An exposed aspartate, set in a loop just before a short hydrophobic stretch of strand, marked the site on this target, an SCP2 domain-containing protein from a Gammaproteobacteria bacterium. The binder was a nanobody, numbered here sequentially along its chain. All structures and changes in binding were computed from modelled interfaces, and none was measured.

Target sequence: MTRDECREELRKNFFAAAATEYDVFIGLTVQDQQLCCHVSGEGIDFVTNPPDVNFSFKSWEAVWGLLLGDMDPIAAFMAGQFRSDGYLTLLFLVLAIFRSPNRPQIPD

Starting nanobody: QVQLVESGGGSVQAGGSLRLSCVASGDTLSINAYGWFRQAPGKEREGVAALRLNRGRLYYADSVKGRFTVSLDNAKNTVYLQMNSLKPEDTALYYCAAQVEQSYRKLALEDYDYWGQGTQVTVSA

In silico complex, binder last:
């Protein structure tokens, strides 16, 4: 999975209602590649701004598995599948945005 | 350790304007956001407006959007709330607040660490 493929999967599955009270730039980093997501409740934009909070992953498959798949977030963290720069409570926002039971139907 | 002192409250007729001031002192370099909150008698304290410094972002409650403007004079460590087209529903005790612990919510009162004593705004019909 490439960065661009992962970006499009995240865009398709964004649930804006979970983010209405926030304005934050979230970084998703794999080695020397990054996606920066601006989340403001109006939508999700992928930007080049520096992130406010960054999550580092081993691969783009791990990004997909945590955010859009069914990886257990606690088990993944304990196994070192990702790192946070110290604000782990934002992980629950990120999961609510992408794993919401009310998320838009995945396109054909 | 931040101290906040509001001023500029008072009584006005509906349609009038007021400008509130809040002077910050102490460890002002640690402040990440300023907020204005208000509490009407018998109601919960609510967010009115906020200014987040790291990107210059401004937030307003829907009930005041287009009528109120928050601004900062960095040289004076003073944040302002310009209130135009005031309505009786704007009657409340207005609080200035400062966020030191970084947060990413727009107007959540739980995210503000330091608070002023408040200044009363009364809008008569």
């Amino acid at each position: 999975m490439t960065r661009d493929e992962c970006r499009e999967e995240l865009r398709k599955n964004f649930f804006a209602a979970a983010a209405t009270e926030y304005d934050v730039f979230i970084g998703l980093t794999v080695q020397d590649q990054q996606l920066c997501c601006h989340v403001s409740g109006e939508g999700i934009d992928f930007v080049t701004n520096p992130p406010d909070v960054n999550f580092s992953f081993k691969s783009w498959e791990a990004v997909w598995g945590l955010l859009l798949g069914d990886m257990d977030p606690i088990a993944a963290f304990m196994a070192g599948q990702f790192r946070s720069d110290g604000y782990l409570t934002l992980l629950f926002l990120v999961l609510a945005i992408f794993r919401s039971p009310n998320r838009p139907q995945i396109p054909d | 350790q931040v101290q906040l002192v509001e001023s500029g409250g008072g009584s006005v007729q509906a349609g009038g304007s007021l400008r509130l001031s809040c002077v910050a002192s102490g460890d002002t370099l640690s402040i990440n956001a300023y907020g204005w909150f208000r509490q009407a008698p018998g109601k919960e304290r609510e967010g009115v407006a906020a200014l987040r410094l790291n990107r210059g972002r401004l937030y307003y409650a829907d009930s005041v959007k287009g009528r109120f403007t928050v601004s900062l004079d960095n040289a004076k460590n003073t944040v302002y709330l310009q209130m135009n087209s005031l309505k009786p529903e704007d009657t409340a005790l207005y609080y200035c607040a400062a966020q030191v612990e970084q947060s990413y919510r727009k107007l959540a009162l739980e995210d503000y660490d330091y608070w002023g004593q408040g200044t009363q705004v009364t809008v008569s019909a």

That aspartate was the target's Asp23. From the binder's CDR2, Arg57 formed a salt bridge with it and Tyr59 a hydrogen bond. Binder Asn54 and Arg55 met the target's Asp52, with Arg55 also reaching Phe25 and the Pro50 backbone. In CDR3, Tyr104 lay against target Val24, Asp52, Val53 and Leu90, while Arg105 and Lys106 covered Glu21 and Tyr22. The backbones of Tyr104 and Lys106 hydrogen-bonded to those of Asp23 and Glu21, respectively.

With Y59W, Y104S and K106N in place, the target was predicted to be engaged far worse than by the starting design. No reliable pose emerged. Serine would leave the target's Val24 and Leu90 largely uncovered, though the other substitutions also disturbed residues around its Asp23.

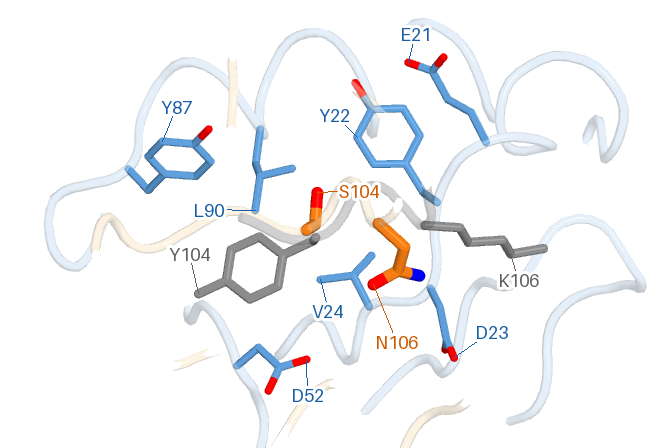
Y104S and K106N laid onto the earlier pose near target Glu21, Asp23 and Leu90, with old side chains gray, new ones orange and target residues blue. Throughout, dashed lines are the polar contacts of just the one model drawn; some don't hold up in repeat predictions, and the text doesn't count them.

The binder bearing R55L, Y59N and R105K was expected to engage the target less tightly than the starting design. Leu55 touched target Pro50 but could not pair with Asp52, and Asn54 lost its bond there too. Binder Arg52 picked up Asp52, while Arg57 left Asp23 for Phe25 and Pro50. Since Asn59 and Lys105 kept their predecessors' polar bonds, the CDR2 rearrangement was the likelier cost.

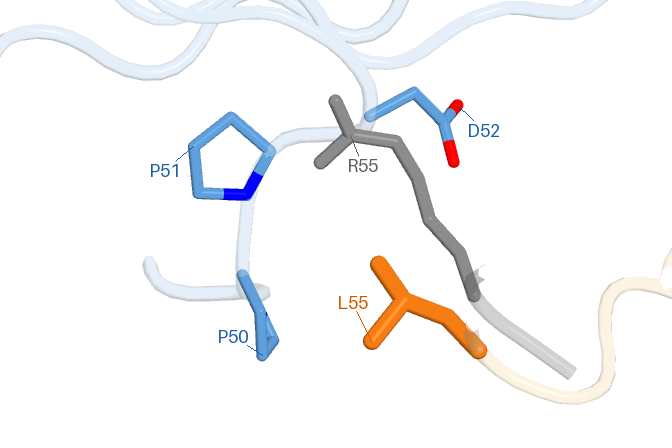
R55L near target Pro50 and Asp52, with the old binder laid onto the new pose.

According to the prediction, R55D, Y59F and Y104W made the binder much worse at holding the target. The model could not place it with confidence. Asp55 would bring a negative charge toward target Asp52, Phe59 lacked the hydroxyl for bonding to Asp23, and tryptophan may have been too bulky.

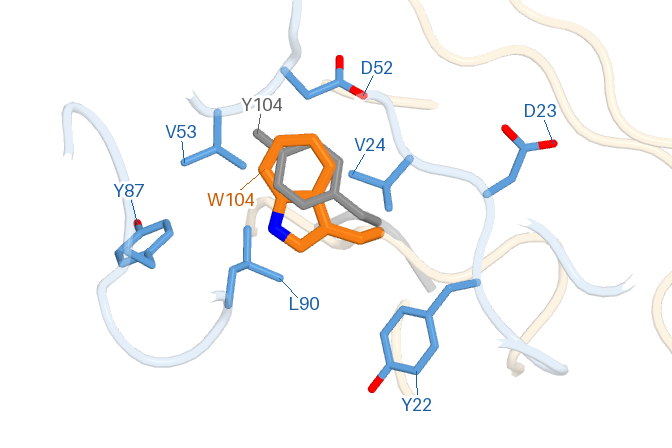
Y104W near target Val24, Val53 and Leu90.

Versus the starting design, the mutant with N54T, R57E and Y104H was predicted to bind far worse. Its pose was uncertain, but Glu57 plausibly turned attraction to target Asp23 into repulsion, and histidine offered the hydrophobic patch a smaller, more polar ring.

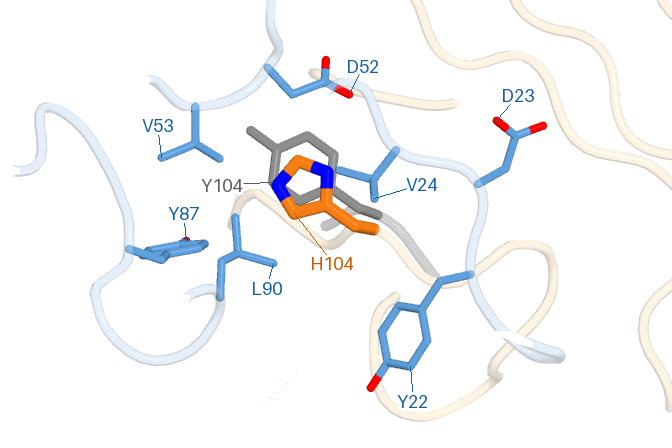
Y104H near target Asp23, Val24 and Leu90.

With R57D, Y59S and Y104F, modelled engagement fell far below that of the starting design. No dependable complex formed. Both CDR2 side chains serving target Asp23 had been replaced, one with a like charge, which probably mattered more than the hydroxyl lost at binder position 104.

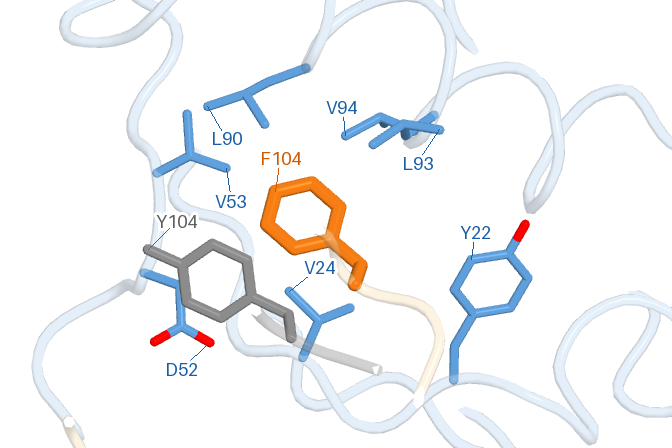
Y104F near target Val24, Val53 and Leu90.

The binder bearing A33S, Q102N and Y104F was predicted to engage the target about as tightly as the starting design. Phe104 kept the backbone bond to target Asp23 and the packing on Val24, Asp52 and Leu90, exchanging Val53 for Tyr87. Asn102 only grazed Tyr87, and Ser33 made no lasting contact. The tyrosine hydroxyl thus appeared dispensable, and the starting design was retained.

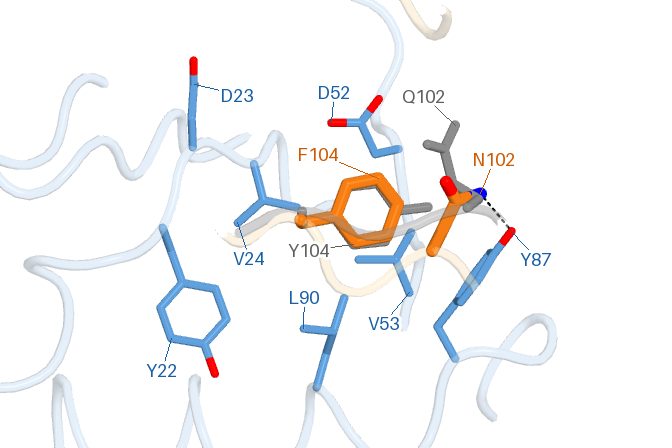
Y104F and Q102N near target Val24, Tyr87 and Leu90.

In the model, R55V, Y59R and Y104Q left the binder far worse at holding the target. It found no convincing pose. Valine could not preserve the salt bridge to target Asp52, and glutamine put a polar amide where a ring had covered Val24 and Leu90.

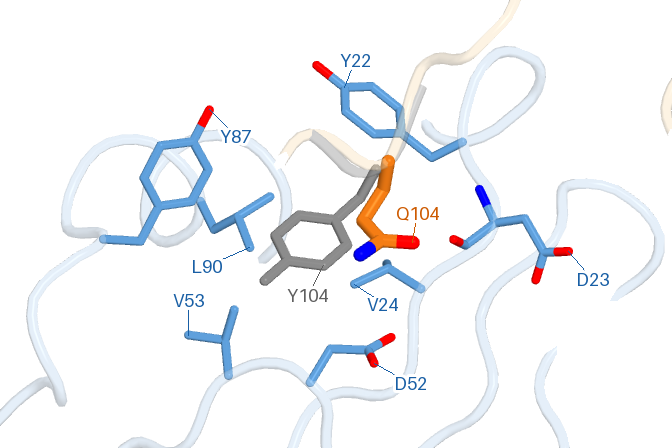
Y104Q laid onto the earlier pose near target Val24, Asp52 and Leu90.

Against the starting design, the R55M, R57T and R105Y mutant was computed to bind much worse. Its placement was unresolved. The replaced arginines had paired with target Asp52, Asp23 and Glu21, so lost charge complementarity was a reasonable explanation.

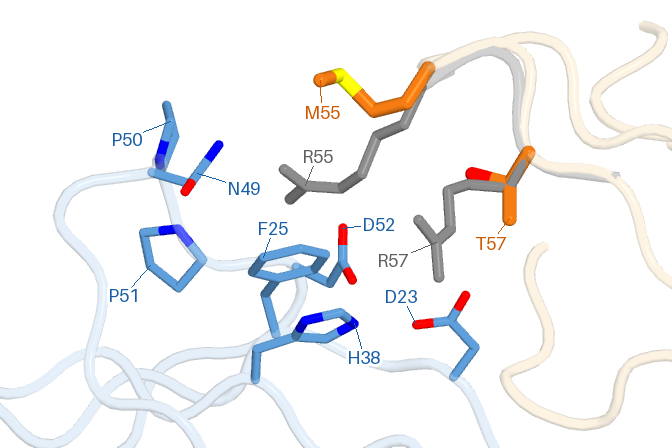
R55M and R57T laid onto the earlier pose near target Asp23, Phe25 and Asp52.

With N54L, Y59R and Y104I in place, predicted engagement was far poorer than for the starting design. The model settled on no pose. Leu54 could not hydrogen-bond to target Asp52, Arg59 replaced a ring resting on Asp23, and branched isoleucine may have fitted poorly where a flat ring had lain.

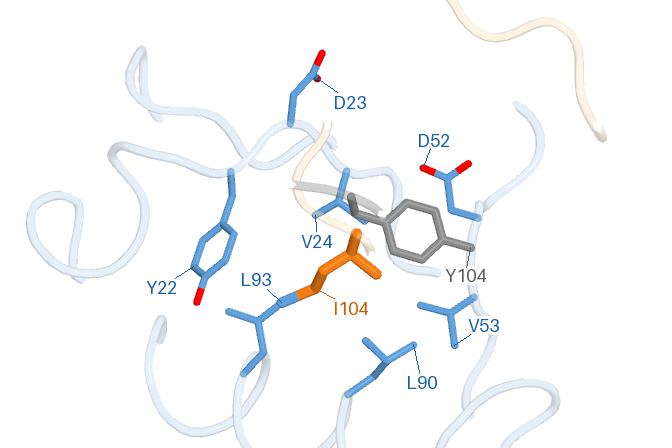
Y104I near target Val24, Val53 and Leu90.

The binder bearing R55G, R105T and K106R was expected to hold the target far less tightly than the starting design. No trustworthy arrangement appeared. Glycine and threonine gave up salt bridges to target Asp52 and Glu21, and Arg106, though still positive, evidently did not compensate.

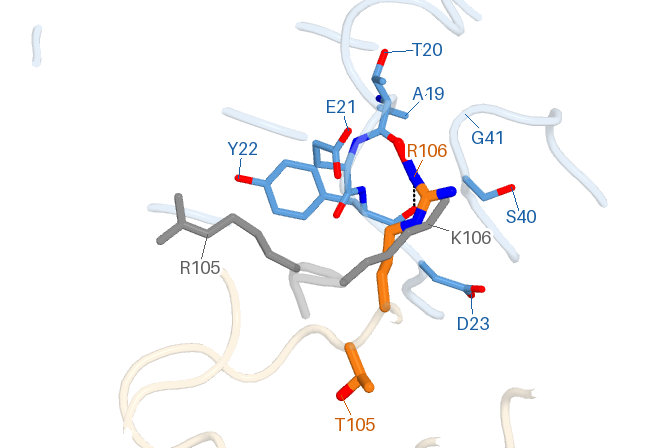
K106R and R105T near target Glu21, Tyr22 and Asp23.

According to the prediction, G56D, Q102R and Y104F made the binder better at holding the target. Where Gln102 had made no steady contact, Arg102 formed a salt bridge with target Asp52 and lay against Tyr87. Phe104 packed as it had in the earlier neutral mutant, and Asp56 had no stable partner. The arginine was the likeliest contributor, although it was not tested alone. All three substitutions were carried forward as the best design so far.

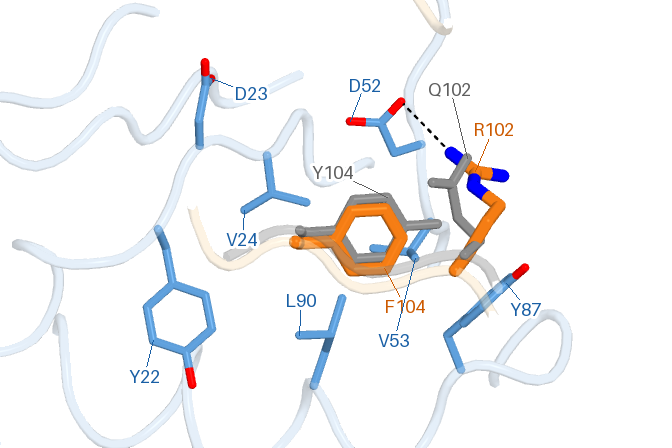
Y104F and Q102R near target Asp52, Tyr87 and Leu90.

Versus that design, the mutant with F104Y, R105K and K106P was predicted to bind far worse. It could not be placed reliably. Tyr104 and Lys105 had each made sensible contacts before, so suspicion fell on proline, which lacks a backbone NH and could disrupt the main-chain pairing with target Glu21.

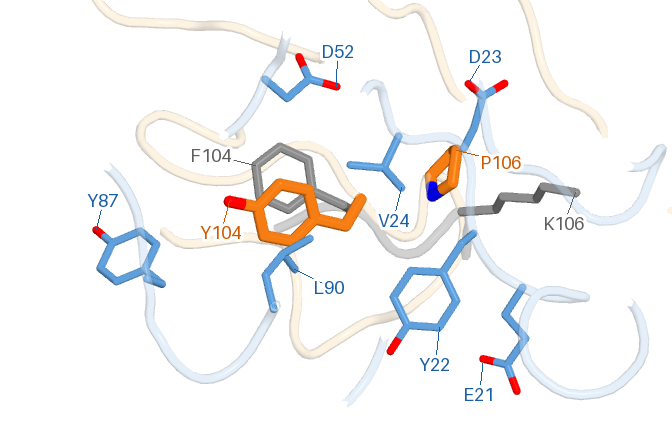
F104Y and K106P near target Glu21, Tyr22 and Asp23.

With Y59R, F104W and R105N, the target was engaged far worse in the model than by the best design so far. The pose was again uncertain. Binder Tyr59's bond to target Asp23 and Arg105's packing on Glu21 and Tyr22 were both put at risk, and tryptophan may have crowded the patch by Leu90.

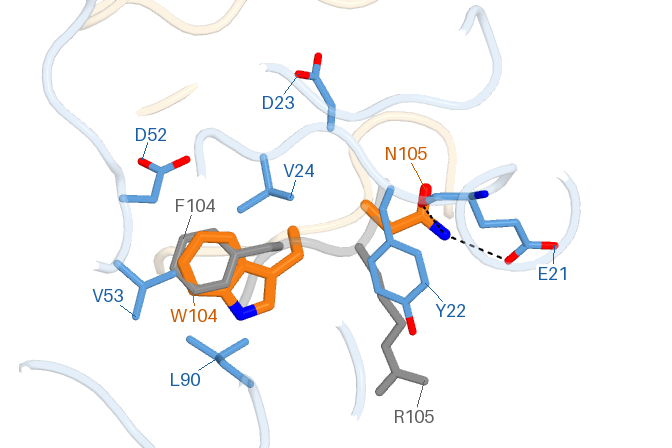
F104W and R105N near target Glu21, Tyr22 and Leu90.

The binder bearing N54D, L58T and D113Q was predicted to engage the target more tightly than the best design so far. Asp54 traded a hydrogen bond to target Asp52 for a nearby like charge, normally a penalty, and Thr58 and Gln113 made no steady contact. Binder Arg52 took over the Asp52 salt bridge from Arg102, Arg57 added packing on Asp23, and Lys106 lost a bond to the target's Ser40 backbone. These shifts did not clearly explain the gain. All three substitutions were kept.

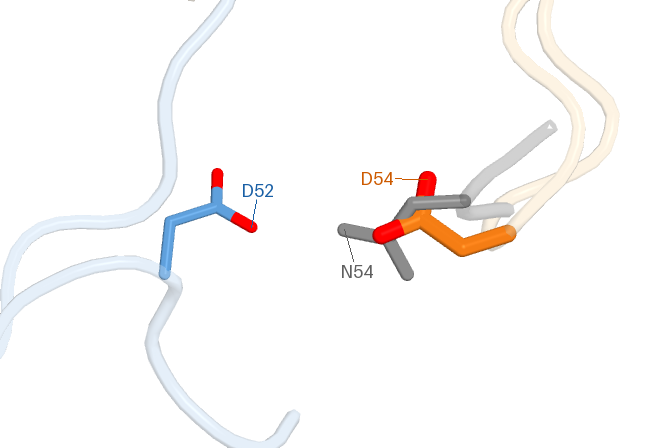
N54D beside target Asp52.

By the prediction, D54I, D56G and Q99L made the binder much worse at holding the target. No credible pose remained, even though the like charge was gone. Isoleucine may have suited the polar surroundings of target Asp52 poorly, or the other substitutions, at positions without steady contacts, may have altered the loops.

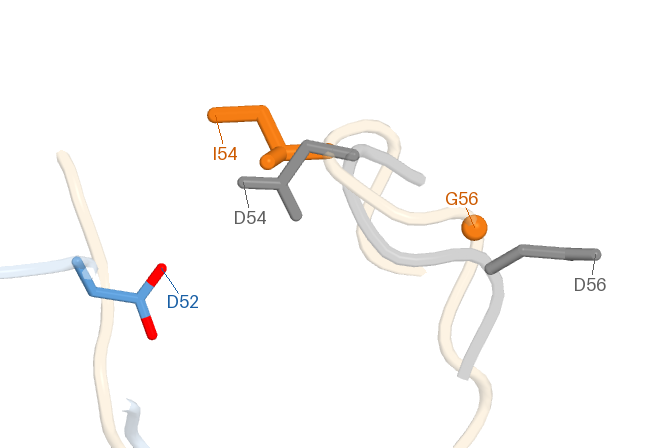
D54I and D56G near target Asp52.

Versus the best design so far, the R57T, Y59L and K106E mutant was computed to bind worse. Thr57 reduced the salt bridge with target Asp23 to a hydrogen bond, and Leu59 moved from Asp23 to Glu21 and Tyr22. Glu106 kept the backbone bond to Glu21 and gained one to the Asp23 backbone, but lost lysine's packing. New contacts from binder Leu107 to Glu21 and Lys65 to Glu42 apparently did not offset the loss of positive charge near this acidic loop.

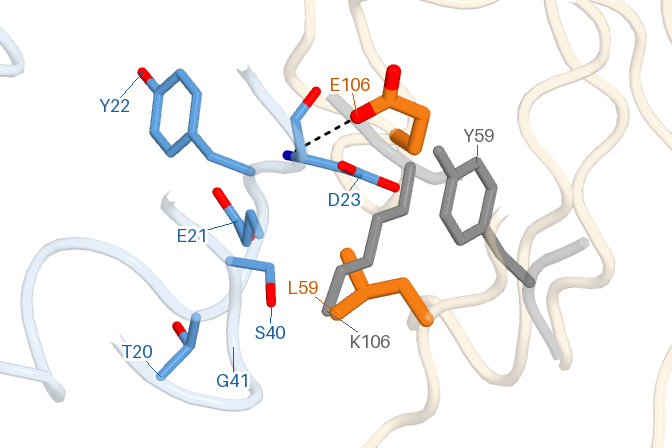
K106E and Y59L near target Glu21, Tyr22 and Asp23.

With N32L, A33Q and Q99M in place, the target was predicted to be engaged better than by the best design so far. None of these positions touched the target steadily before or after, so direct contacts offered no explanation, though an effect on loop shape was possible. All three substitutions were kept.

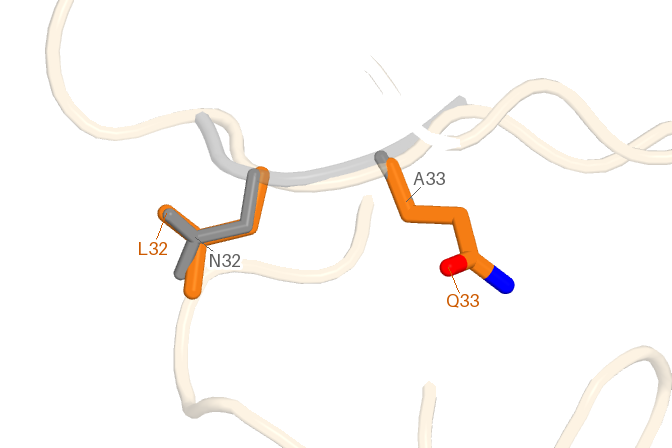
N32L and A33Q, with no target residue close enough to be drawn.

That mutant was the best overall, combining N32L, A33Q, N54D, G56D, L58T, Q99M, Q102R, Y104F and D113Q. It was predicted to bind far better than the starting design, with moderate confidence in its interface.

Final nanobody: QVQLVESGGGSVQAGGSLRLSCVASGDTLSILQYGWFRQAPGKEREGVAALRLDRDRTYYADSVKGRFTVSLDNAKNTVYLQMNSLKPEDTALYYCAAMVERSFRKLALEDYQYWGQGTQVTVSA

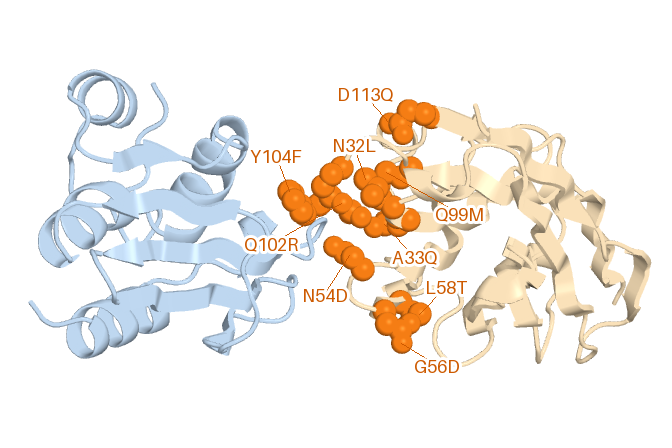
The final complex, with the target pale blue, the binder pale orange and side chains differing from the start shown as orange spheres.

The predictions favored a binder that met this acidic site with positive charge: Arg57, helped by Tyr59, at target Asp23, and Arg52 and Arg55 at target Asp52. They favored phenylalanine or tyrosine at binder position 104, over target Val24 and Leu90, with Arg102 against Tyr87. Long basic side chains at 105 and 106 covered target Glu21 and Tyr22, while the CDR3 backbone paired with that loop.

Designs fared worse with neutral or acidic residues at binder positions 55 or 57, replacements for Tyr59, proline at 106, other side chains at 104, or hydrophobic residues at 54, where aspartate was tolerated. Because substitutions always came in groups, these were patterns to avoid rather than individually established effects.